# Editing a nanobody against the CutA protein

The target was CutA, a periplasmic divalent cation tolerance protein from Alphaproteobacteria. Its site combined loops with adjoining strands and a helix.

Target sequence: MTEAAKGVIVLYTTWPDRESVERAAGRLLEDRLIACANILGESRSIYRWEGEVQSEREIIALFKTSAGAAERTRDALLALHPYDEPCILALESTAPLSASGFTDWVREQTA

Starting nanobody (VHH): QVQLVESGGGLVQPGRSLRLSCAASGYGIKRIKKAWYRQAPGKQRELVASIKMKDKTDYADSVKGRFTISRDNGKNTVYLQMNSLKPEDTAVYYCNVSKNVYWGQGTQVTVSS

The predicted pose of the binder on its target:
């Protein structure tokens, strides 16, 4: 088993509002694609869109999933997300430095 | 919170035109795909037209060539130009964003002689 296959994958995402991210989190949990979601408070996003610099409030959410479920979770997020081109970034954890009980639990929830 | 306000519905004769407007506000509204749906009495709500980034559009077969969706990002407004209206276009028209999460109140379009 590769080191990446042992670790939790954290999907870093941004959302236009709490309602959309909570709906997505519920669907992903129901489908056993994630073990949990951490929905952070408001953030200020500054970015260029269609030639204009924007400053908008967004919600950051972190989804914890297994390496085995990560691809399906990304695809489900793309389908659920309200943005045309959403921020969905996969971040690998370092399995030997992570708490094994937590990483085991994540794999169990997403089996 | 996303807010949607539709306007422009009414009673018109067959063959005439109407222009529907949807004023949208809320976080990230410029990045969200927008759509018009309609629901005739006793029928399921159906997609009429959608518009996404770079003005990519999609239309139901029943309205292609007659209806045009457009947007004005300066006003955060989406339009539906409805030409050559037919009695079968009679329905409540709804503006929708965020993949069926946010809906407007609807605006009635009635096409009859």
């Amino acid at each position: 088993m590769t080191e990446a296959a042992k670790g939790v994958i954290v999907l870093y995402t941004t959302w236009p509002d709490r309602e959309s991210v909570e709906r997505a989190a519920g669907r992903l949990l129901e489908d056993r694609l994630i073990a949990c979601a951490n929905i952070l408070g408001e953030s200020r996003s500054i970015y260029r869109w269609e030639g204009e610099v924007q400053s908008e409030r967004e919600i950051i959410a972190l989804f914890k999933t297994s390496a085995g479920a990560a691809e399906r979770t990304r695809d489900a997020l793309l389908a659920l997300h309200p943005y045309d081109e959403p921020c969905i970034l996969a971040l690998e954890s370092t399995a030997p430095l992570s708490a094994s009980g937590f990483t085991d639990w994540v794999r169990e929830q997403t089996a | 919170q996303v807010q949607l306000v539709e306007s422009g519905g009414g009673l018109v004769q067959p063959g005439r035109s109407l222009r529907l407007s949807c004023a949208a506000s809320g976080y990230g509204i410029k990045r969200i795909k927008k759509a018009w749906y309609r629901q005739a009495p006793g029928k399921q709500r159906e997609l009429v037209a959608s518009i996404k980034m770079k003005d990519k559009t999609d239309y139901a077969d029943s309205v292609k060539g007659r209806f045009t969706i457009s947007r004005d990002n300066g006003k955060n407004t989406v339009y539906l130009q409805m030409n050559s209206l037919k009695p079968e276009d009679t329905a409540v028209y709804y503006c929708n964003v965020s993949k069926n999460v946010y809906w407007g109140q609807g605006t009635q379009v009635t096409v009859s002689s």

The target's loops contributed Pro16, Asp17, Glu50 and the stretch from Pro82 to Glu85, while its strands supplied Tyr47, Trp49, Gln54, Glu56 and Glu58. All structures and binding changes were computed predictions, not experimental observations.

Numbering is sequential along each chain and follows no antibody scheme. Every edit was made in the binder, and each round was compared with the parent sequence, the best design up to that point. The starting nanobody could not be placed reliably on the target.

## Round 1

With R31I/K52L/S98R, the modelled complex seemed more loosely bound. The edits removed positive charges from CDR1 and CDR2 and added one to CDR3. Neither design settled into a dependable position, so contacts offered no explanation, and the edits were dropped.

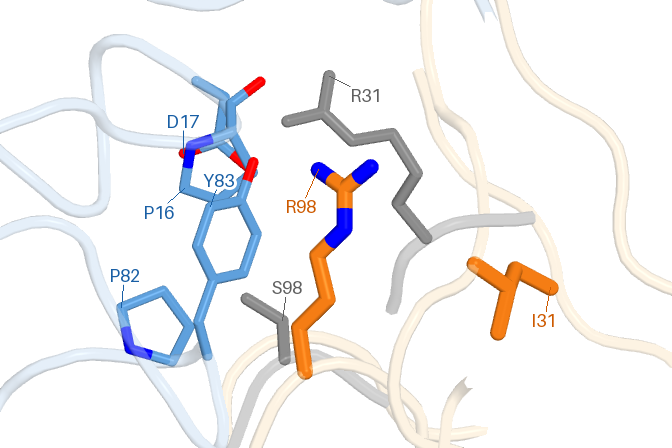
R31I and S98R near target Pro16, Asp17, Pro82 and Tyr83, with the old binder laid onto the new pose; in the close-ups, old side chains are gray, new ones orange and target residues blue. In every panel, a dashed line is a polar contact in that particular model; the discussion ignores those that don't recur across predictions.

## Round 2

The predicted binding call for R31L/K33F was a loss. Two basic CDR1 residues became hydrophobic, and the binder's placement remained uncertain. Both rounds so far had removed Arg31, but alongside other edits, so its role was unresolved. The starting sequence remained the parent.

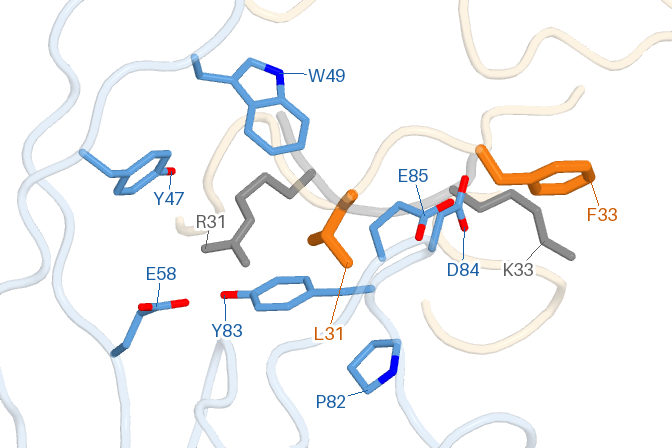
R31L and K33F near target Tyr47, Trp49, Glu58 and Asp84.

## Round 3

The Y27F mutant looked like an improvement in predicted binding and became the parent sequence. Removing one hydroxyl from CDR1 yielded a credible pose, in which Phe27 lay against target Pro16. A fully nonpolar ring may have suited the proline surface better than one carrying a hydroxyl in need of a partner.

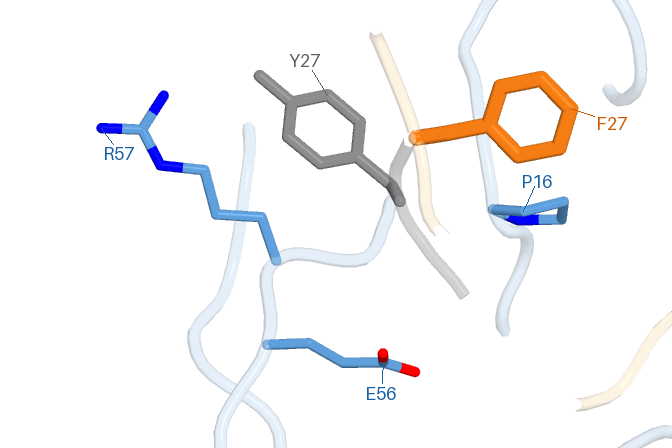
Y27F near target Pro16, Glu56 and Arg57.

## Round 4

The computed verdict on I32L/S98V/Y102L was unchanged binding, and the edits were not kept. In CDR1, Leu32 retained target Pro82 and Tyr83 but lost Pro16. In CDR3, Val98 packed against Pro82, which serine had only grazed, while Leu102 gave up the tyrosine's hydrogen bonds and packing with target Asp17 and Glu19.

Binder Lys33 also traded its backbone hydrogen bond to target Asp84 for bonds to the backbone of Leu78, Ala79 and His81. Gains and losses may have cancelled.

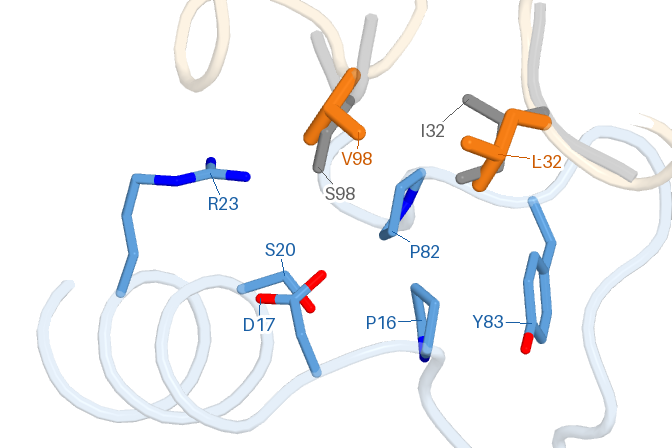
I32L and S98V near target Pro16, Asp17, Pro82 and Tyr83.

## Round 5

The K30R/M53A/N100D variant was predicted to engage the target more strongly than the parent sequence did, and it was carried forward. Arg30 in CDR1 preserved the lysine's salt bridge with target Glu56, hydrogen bond to Gln54 and packing on Trp49 and Gln54, though not its Tyr47 contacts. Ala53 in CDR2 lost Glu85 but still rested on Trp49 and Asp84, keeping a backbone hydrogen bond to the latter. Asp100 in CDR3 only brushed target Arg23.

Nearby, binder Lys54 gained a salt bridge with Glu85, while binder Asp55 came close to the like-charged Glu50. No single edit could be credited.

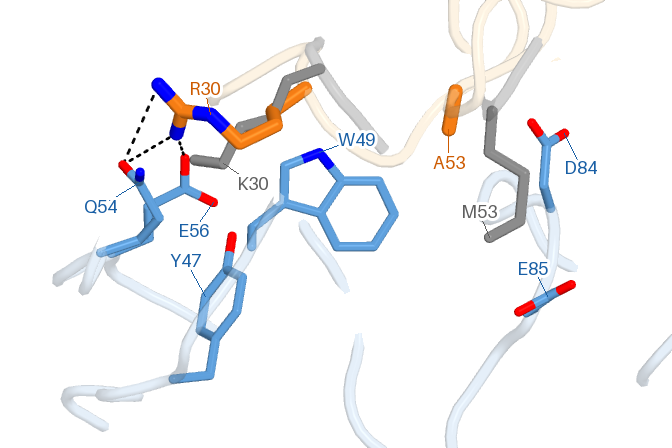
K30R and M53A near target Tyr47, Trp49, Gln54, Glu56 and Asp84.

## Round 6

With F27Y/A53S, the predicted complex seemed less tightly bound, and the parent sequence stood. The variant no longer docked reliably. Each edit added a hydroxyl at a packing contact, one beside target Pro16 and the other beside Trp49 and Asp84. The result agreed with the earlier preference for Phe27, leaving the serine's effect unknown.

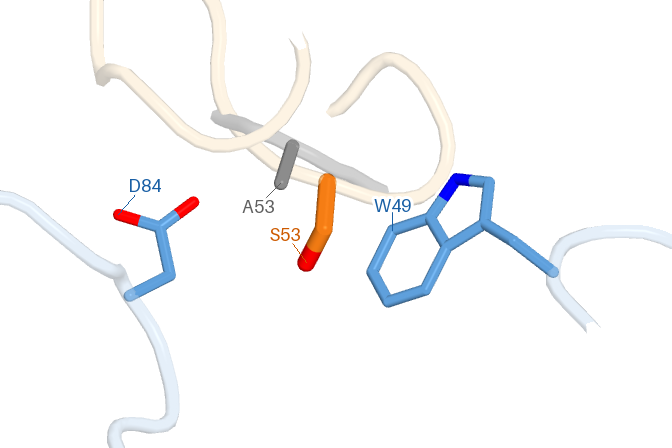
A53S near target Trp49 and Asp84, with the variant laid onto the earlier design's pose.

## Round 7

The computed binding call for R30T/R31I was a large loss, and both edits were discarded. No dependable pose remained. In the parent, binder Arg31 packed against target Tyr47, Trp49 and Tyr83, formed a salt bridge with Glu58 and made a backbone-to-backbone hydrogen bond with Asp84.

Arginine can lay its long side chain along aromatic rings while pairing its charged tip with a carboxylate. Neither replacement could do both, and the bridges to Glu56 and Glu58 were forfeited together.

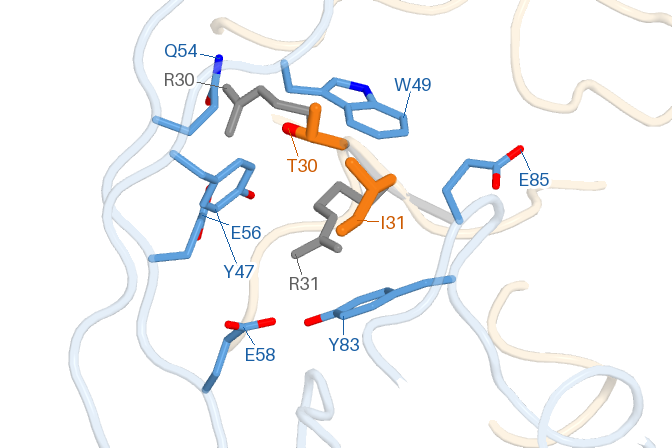
R30T and R31I near target Tyr47, Trp49, Glu56 and Glu58.

## Round 8

The R31Q/I32Y mutant looked like a large step backward in predicted binding and was rejected. Its placement was unresolved. Glutamine retained polarity but lacked the charge to pair with target Glu58. Tyrosine may also have crowded Pro16, Pro82 and Tyr83, against which binder Ile32 had rested.

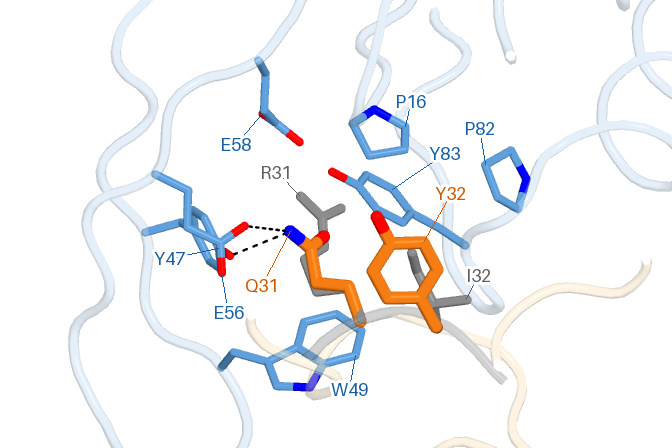
R31Q and I32Y near target Pro16, Glu58, Pro82 and Tyr83.

## Round 9

The modelled verdict on R31S/D55E/V101F was sharply reduced binding, so the parent sequence was retained. No credible pose emerged. Serine offered neither the reach nor the charge of Arg31, probably the main cost. Glu55 preserved a negative charge where Asp55 had faced target Glu50, and Phe101 enlarged a CDR3 residue that had packed against target Glu19 and Arg23.

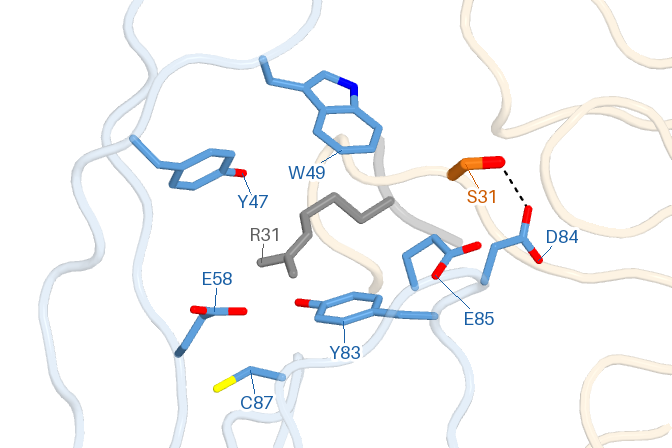
R31S near target Tyr47, Trp49, Glu58 and Tyr83.

## Round 10

The G26L/A53G/V101L variant was predicted to engage the target far less strongly than the parent sequence did, and it was set aside. It could not be positioned reliably even with Arg31 intact. Leu26 replaced a flexible CDR1 glycine that had skimmed target Arg57, Gly53 removed the methyl group beside Trp49, and Leu101 added bulk near Glu19 and Arg23. Their effects could not be separated.

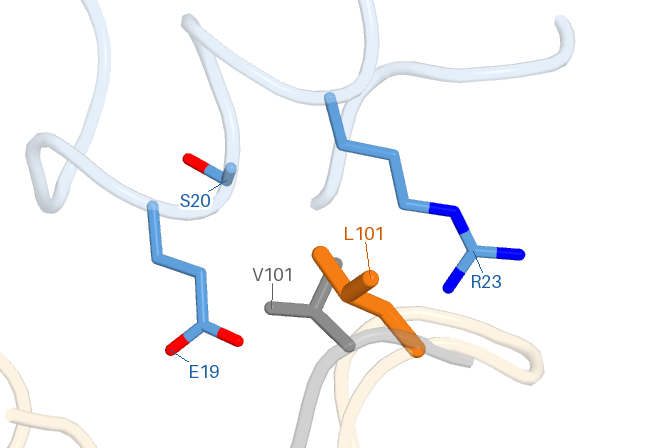
V101L near target Glu19, Ser20 and Arg23.

## Round 11

With G26I/R31D/Y102I, the modelled complex seemed much more loosely bound, and the edits were dropped. The pose became uncertain. Asp31 reversed the charge that had faced target Glu58, likely turning attraction into repulsion. Ile26 restricted the CDR1 backbone, and Ile102 lacked the hydroxyl of a tyrosine that had hydrogen-bonded to target Asp17 and Glu19.

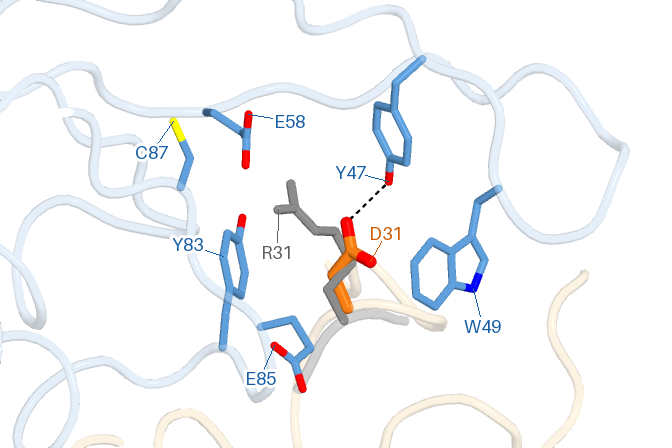
R31D near target Tyr47, Trp49, Glu58 and Glu85.

## Round 12

The predicted binding call for G28T/K54D was a gain, and this variant became the parent sequence. In CDR1, Thr28 packed against target Glu56, whereas glycine had only skirted Pro16. In CDR2, Asp54 surrendered the lysine's packing on Trp49 and salt bridge with Glu85, keeping just a faint contact with Asp84.

Threonine may have added useful surface or steadied the loop, but the contacts did not fully explain the gain. The Glu85 bridge was evidently dispensable.

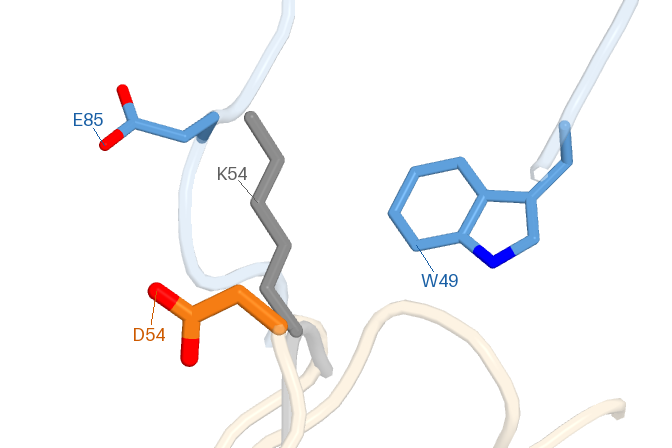
K54D near target Trp49 and Glu85.

## Round 13

The R30F/R31W/K99E mutant looked like a major setback in computed binding and was not retained. No reliable placement was found. The rings could in principle stack with target Tyr47 and Trp49, but could not form salt bridges with Glu56 and Glu58. In CDR3, Glu99 replaced a lysine that had hydrogen-bonded to the backbone of target Leu78 and His81.

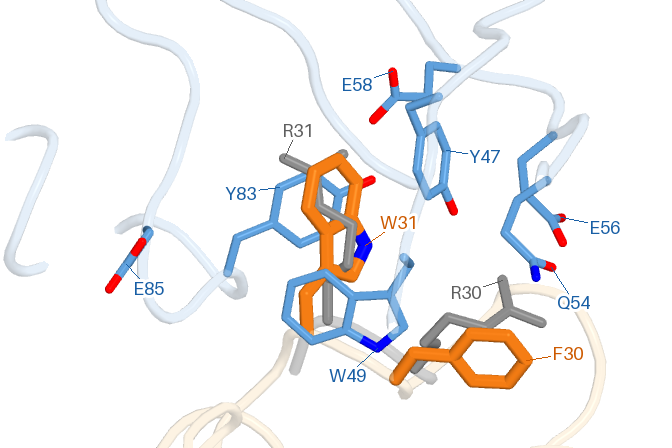
R30F and R31W near target Tyr47, Trp49, Glu56 and Glu58.

## Round 14

The predicted verdict on R30T/I32L/D55E was reduced binding, and the parent sequence stayed in place. Thr30 still touched target Trp49 but lost the Glu56 salt bridge and the hydrogen bonds to Tyr47 and Gln54. Leu32 kept the isoleucine's partners, and Glu55 made no lasting contact. Binder Lys33 gained bonds to the target backbone as Lys99 let go of His81.

Losing Arg30 was the likeliest cause. Unlike in round 7, Arg31 was present and a pose survived.

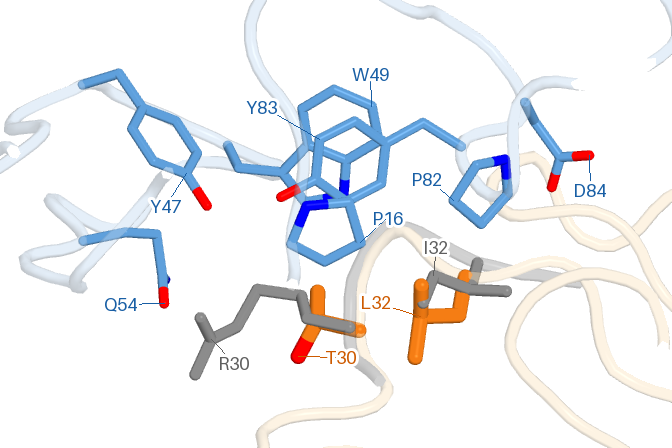
R30T and I32L near target Tyr47, Trp49, Gln54 and Pro82.

## Round 15

The R31F variant was predicted to engage the target much less strongly than the parent sequence did, and it was rejected. This lone edit left the binder without a dependable pose, isolating the importance of position 31. An aromatic ring among target Tyr47, Trp49 and Tyr83 apparently could not replace a flexible, positive side chain reaching Glu58.

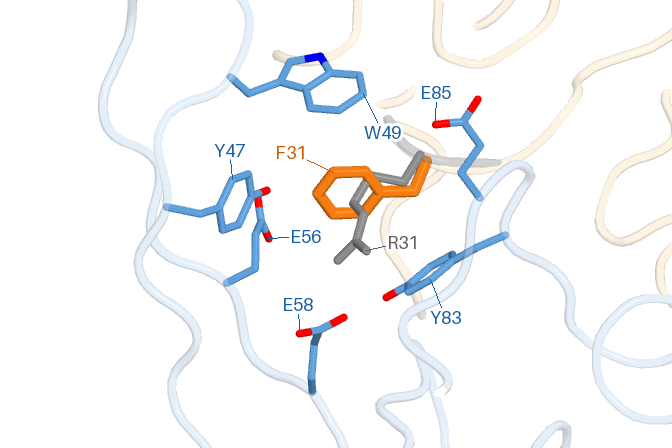
R31F near target Tyr47, Trp49, Glu58 and Tyr83.

## Round 16

With K33S/S98G/K99V, the modelled complex seemed more tightly bound, and the edits were carried forward. Ser33 kept the backbone hydrogen bond to target Asp84 and added one through its side chain. Gly98 only grazed Pro82, and Val99 gave up the lysine's contacts with Leu78 and His81. Binder Tyr102 gained packing against Pro82, while Asp100 lost a backbone hydrogen bond to Arg23.

The serine's bond and the tyrosine's new contact plausibly outweighed these losses, though no edit was tested alone.

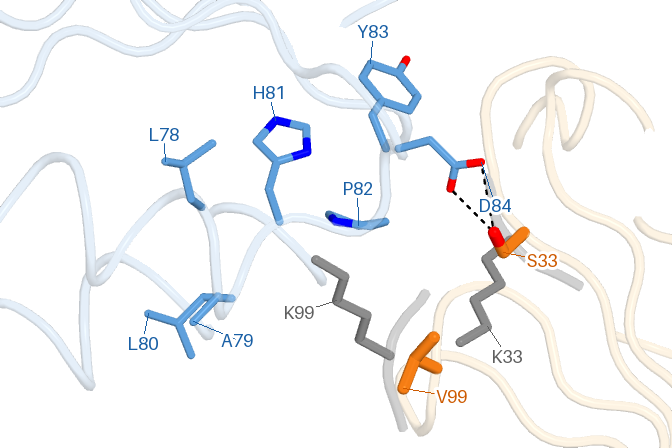
K33S and K99V near target Leu78, His81, Pro82 and Asp84.

## Round 17

The computed binding call for I32G/D55L was no change, so neither edit was adopted. Gly32 reduced the packing on target Pro16, Pro82 and Tyr83 to light contacts with Pro82, Tyr83 and Asp84. Leu55 removed the like-charge pairing with Glu50, and binder Arg31 gained a hydrogen bond to the backbone of Glu85. These changes may have offset the lost packing.

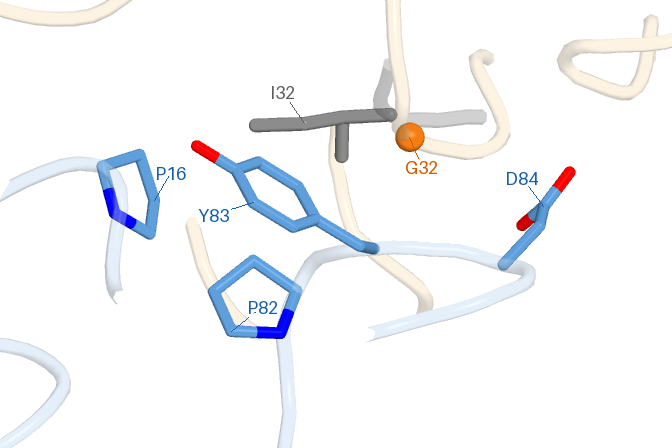
I32G near target Pro16, Pro82, Tyr83 and Asp84.

## Round 18

The T28R/I32H/Y102N mutant looked like a large step backward in predicted binding and was discarded. Arg28 hardly reached target Glu56 despite its complementary charge. His32 kept the isoleucine's partners but brought a polar ring against them. Asn102 lost the hydrogen bond to Asp17 and the packing on Asp17 and Pro82, and binder Phe27 came away from Pro16.

The damage was probably cumulative, since Tyr102 had been replaced in round 4 without a net loss.

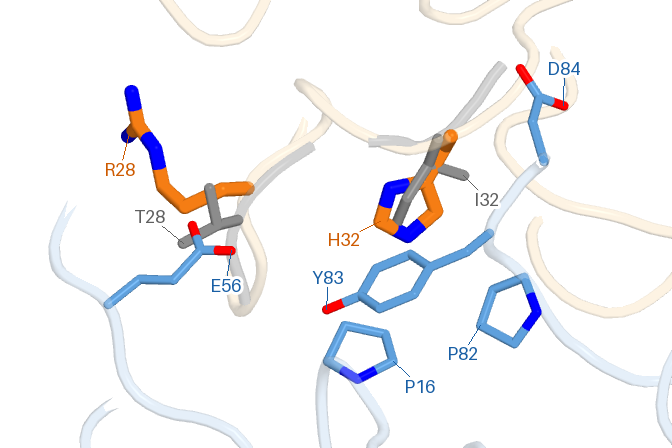
T28R and I32H near target Pro16, Glu56, Pro82 and Tyr83.

## Round 19

The modelled verdict on R31K/S33R/D55N was unchanged binding, and the parent sequence was kept. Lys31 reproduced the arginine's aromatic packing, Glu58 salt bridge and Asp84 backbone bond, suggesting that length and positive charge were what mattered. Arg33 retained only the backbone hydrogen bond to target Asp84, while Asn55 replaced the like-charge pairing with a hydrogen bond to Glu50, possibly in compensation.

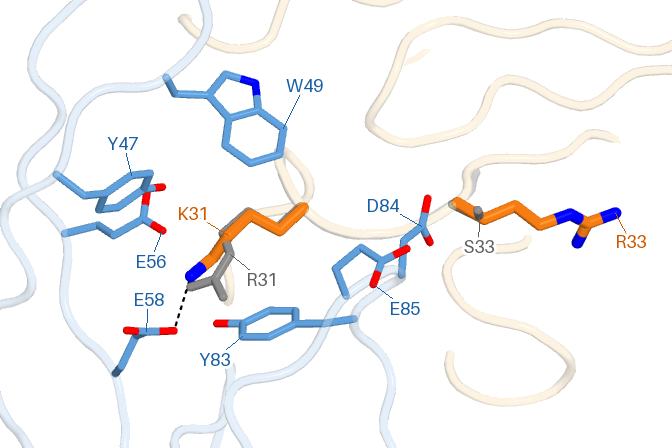
R31K and S33R near target Tyr47, Trp49, Glu58 and Asp84.

## The final design and what the target favored

The best design came from round 16 and carried Y27F/G28T/K30R/K33S/M53A/K54D/S98G/K99V/N100D. Its predicted binding was far better than that of the start, with moderate confidence in the interface. Two framework residues also made contact: Val2 packed against target Asp17, and Arg71 formed a salt bridge with Glu50.

Final sequence: QVQLVESGGGLVQPGRSLRLSCAASGFTIRRISKAWYRQAPGKQRELVASIKADDKTDYADSVKGRFTISRDNGKNTVYLQMNSLKPEDTAVYYCNVGVDVYWGQGTQVTVSS

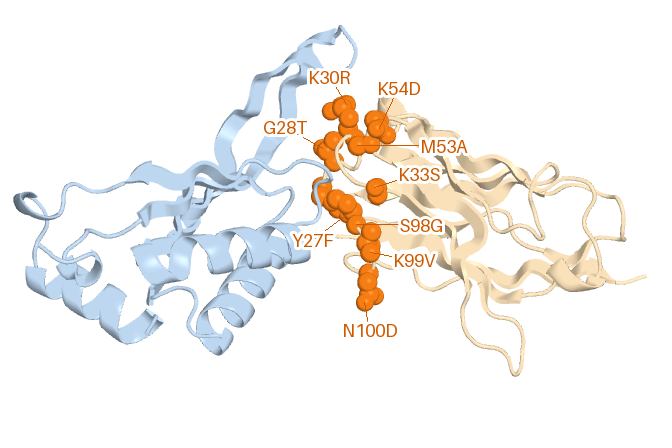
The final complex, with the target pale blue, the binder pale orange and side chains that differ from the start shown as orange spheres.

The predictions favored an interface carried by CDR1. Above all, they favored arginine or lysine at binder position 31, lying among target Tyr47, Trp49 and Tyr83 and pairing with Glu58. A second long basic residue at position 30 suited Trp49, Gln54 and Glu56, and phenylalanine at position 27 suited Pro16.

The supporting positions were less firmly established. The best design placed Thr28 against target Glu56, Ser33 and Ala53 against Asp84, and Tyr102 against Asp17 and Pro82. Position 32 tolerated isoleucine, leucine or glycine, and neutral residues at position 55 removed the like-charge contact with Glu50 without a demonstrated gain.

The predictions argued against neutral or acidic residues at position 31, loss of charge at position 30 and a hydroxyl on the ring at position 27. Replacing Gly26, enlarging Val101 or putting a ring at position 32 also accompanied large predicted losses, though only in combination with other edits.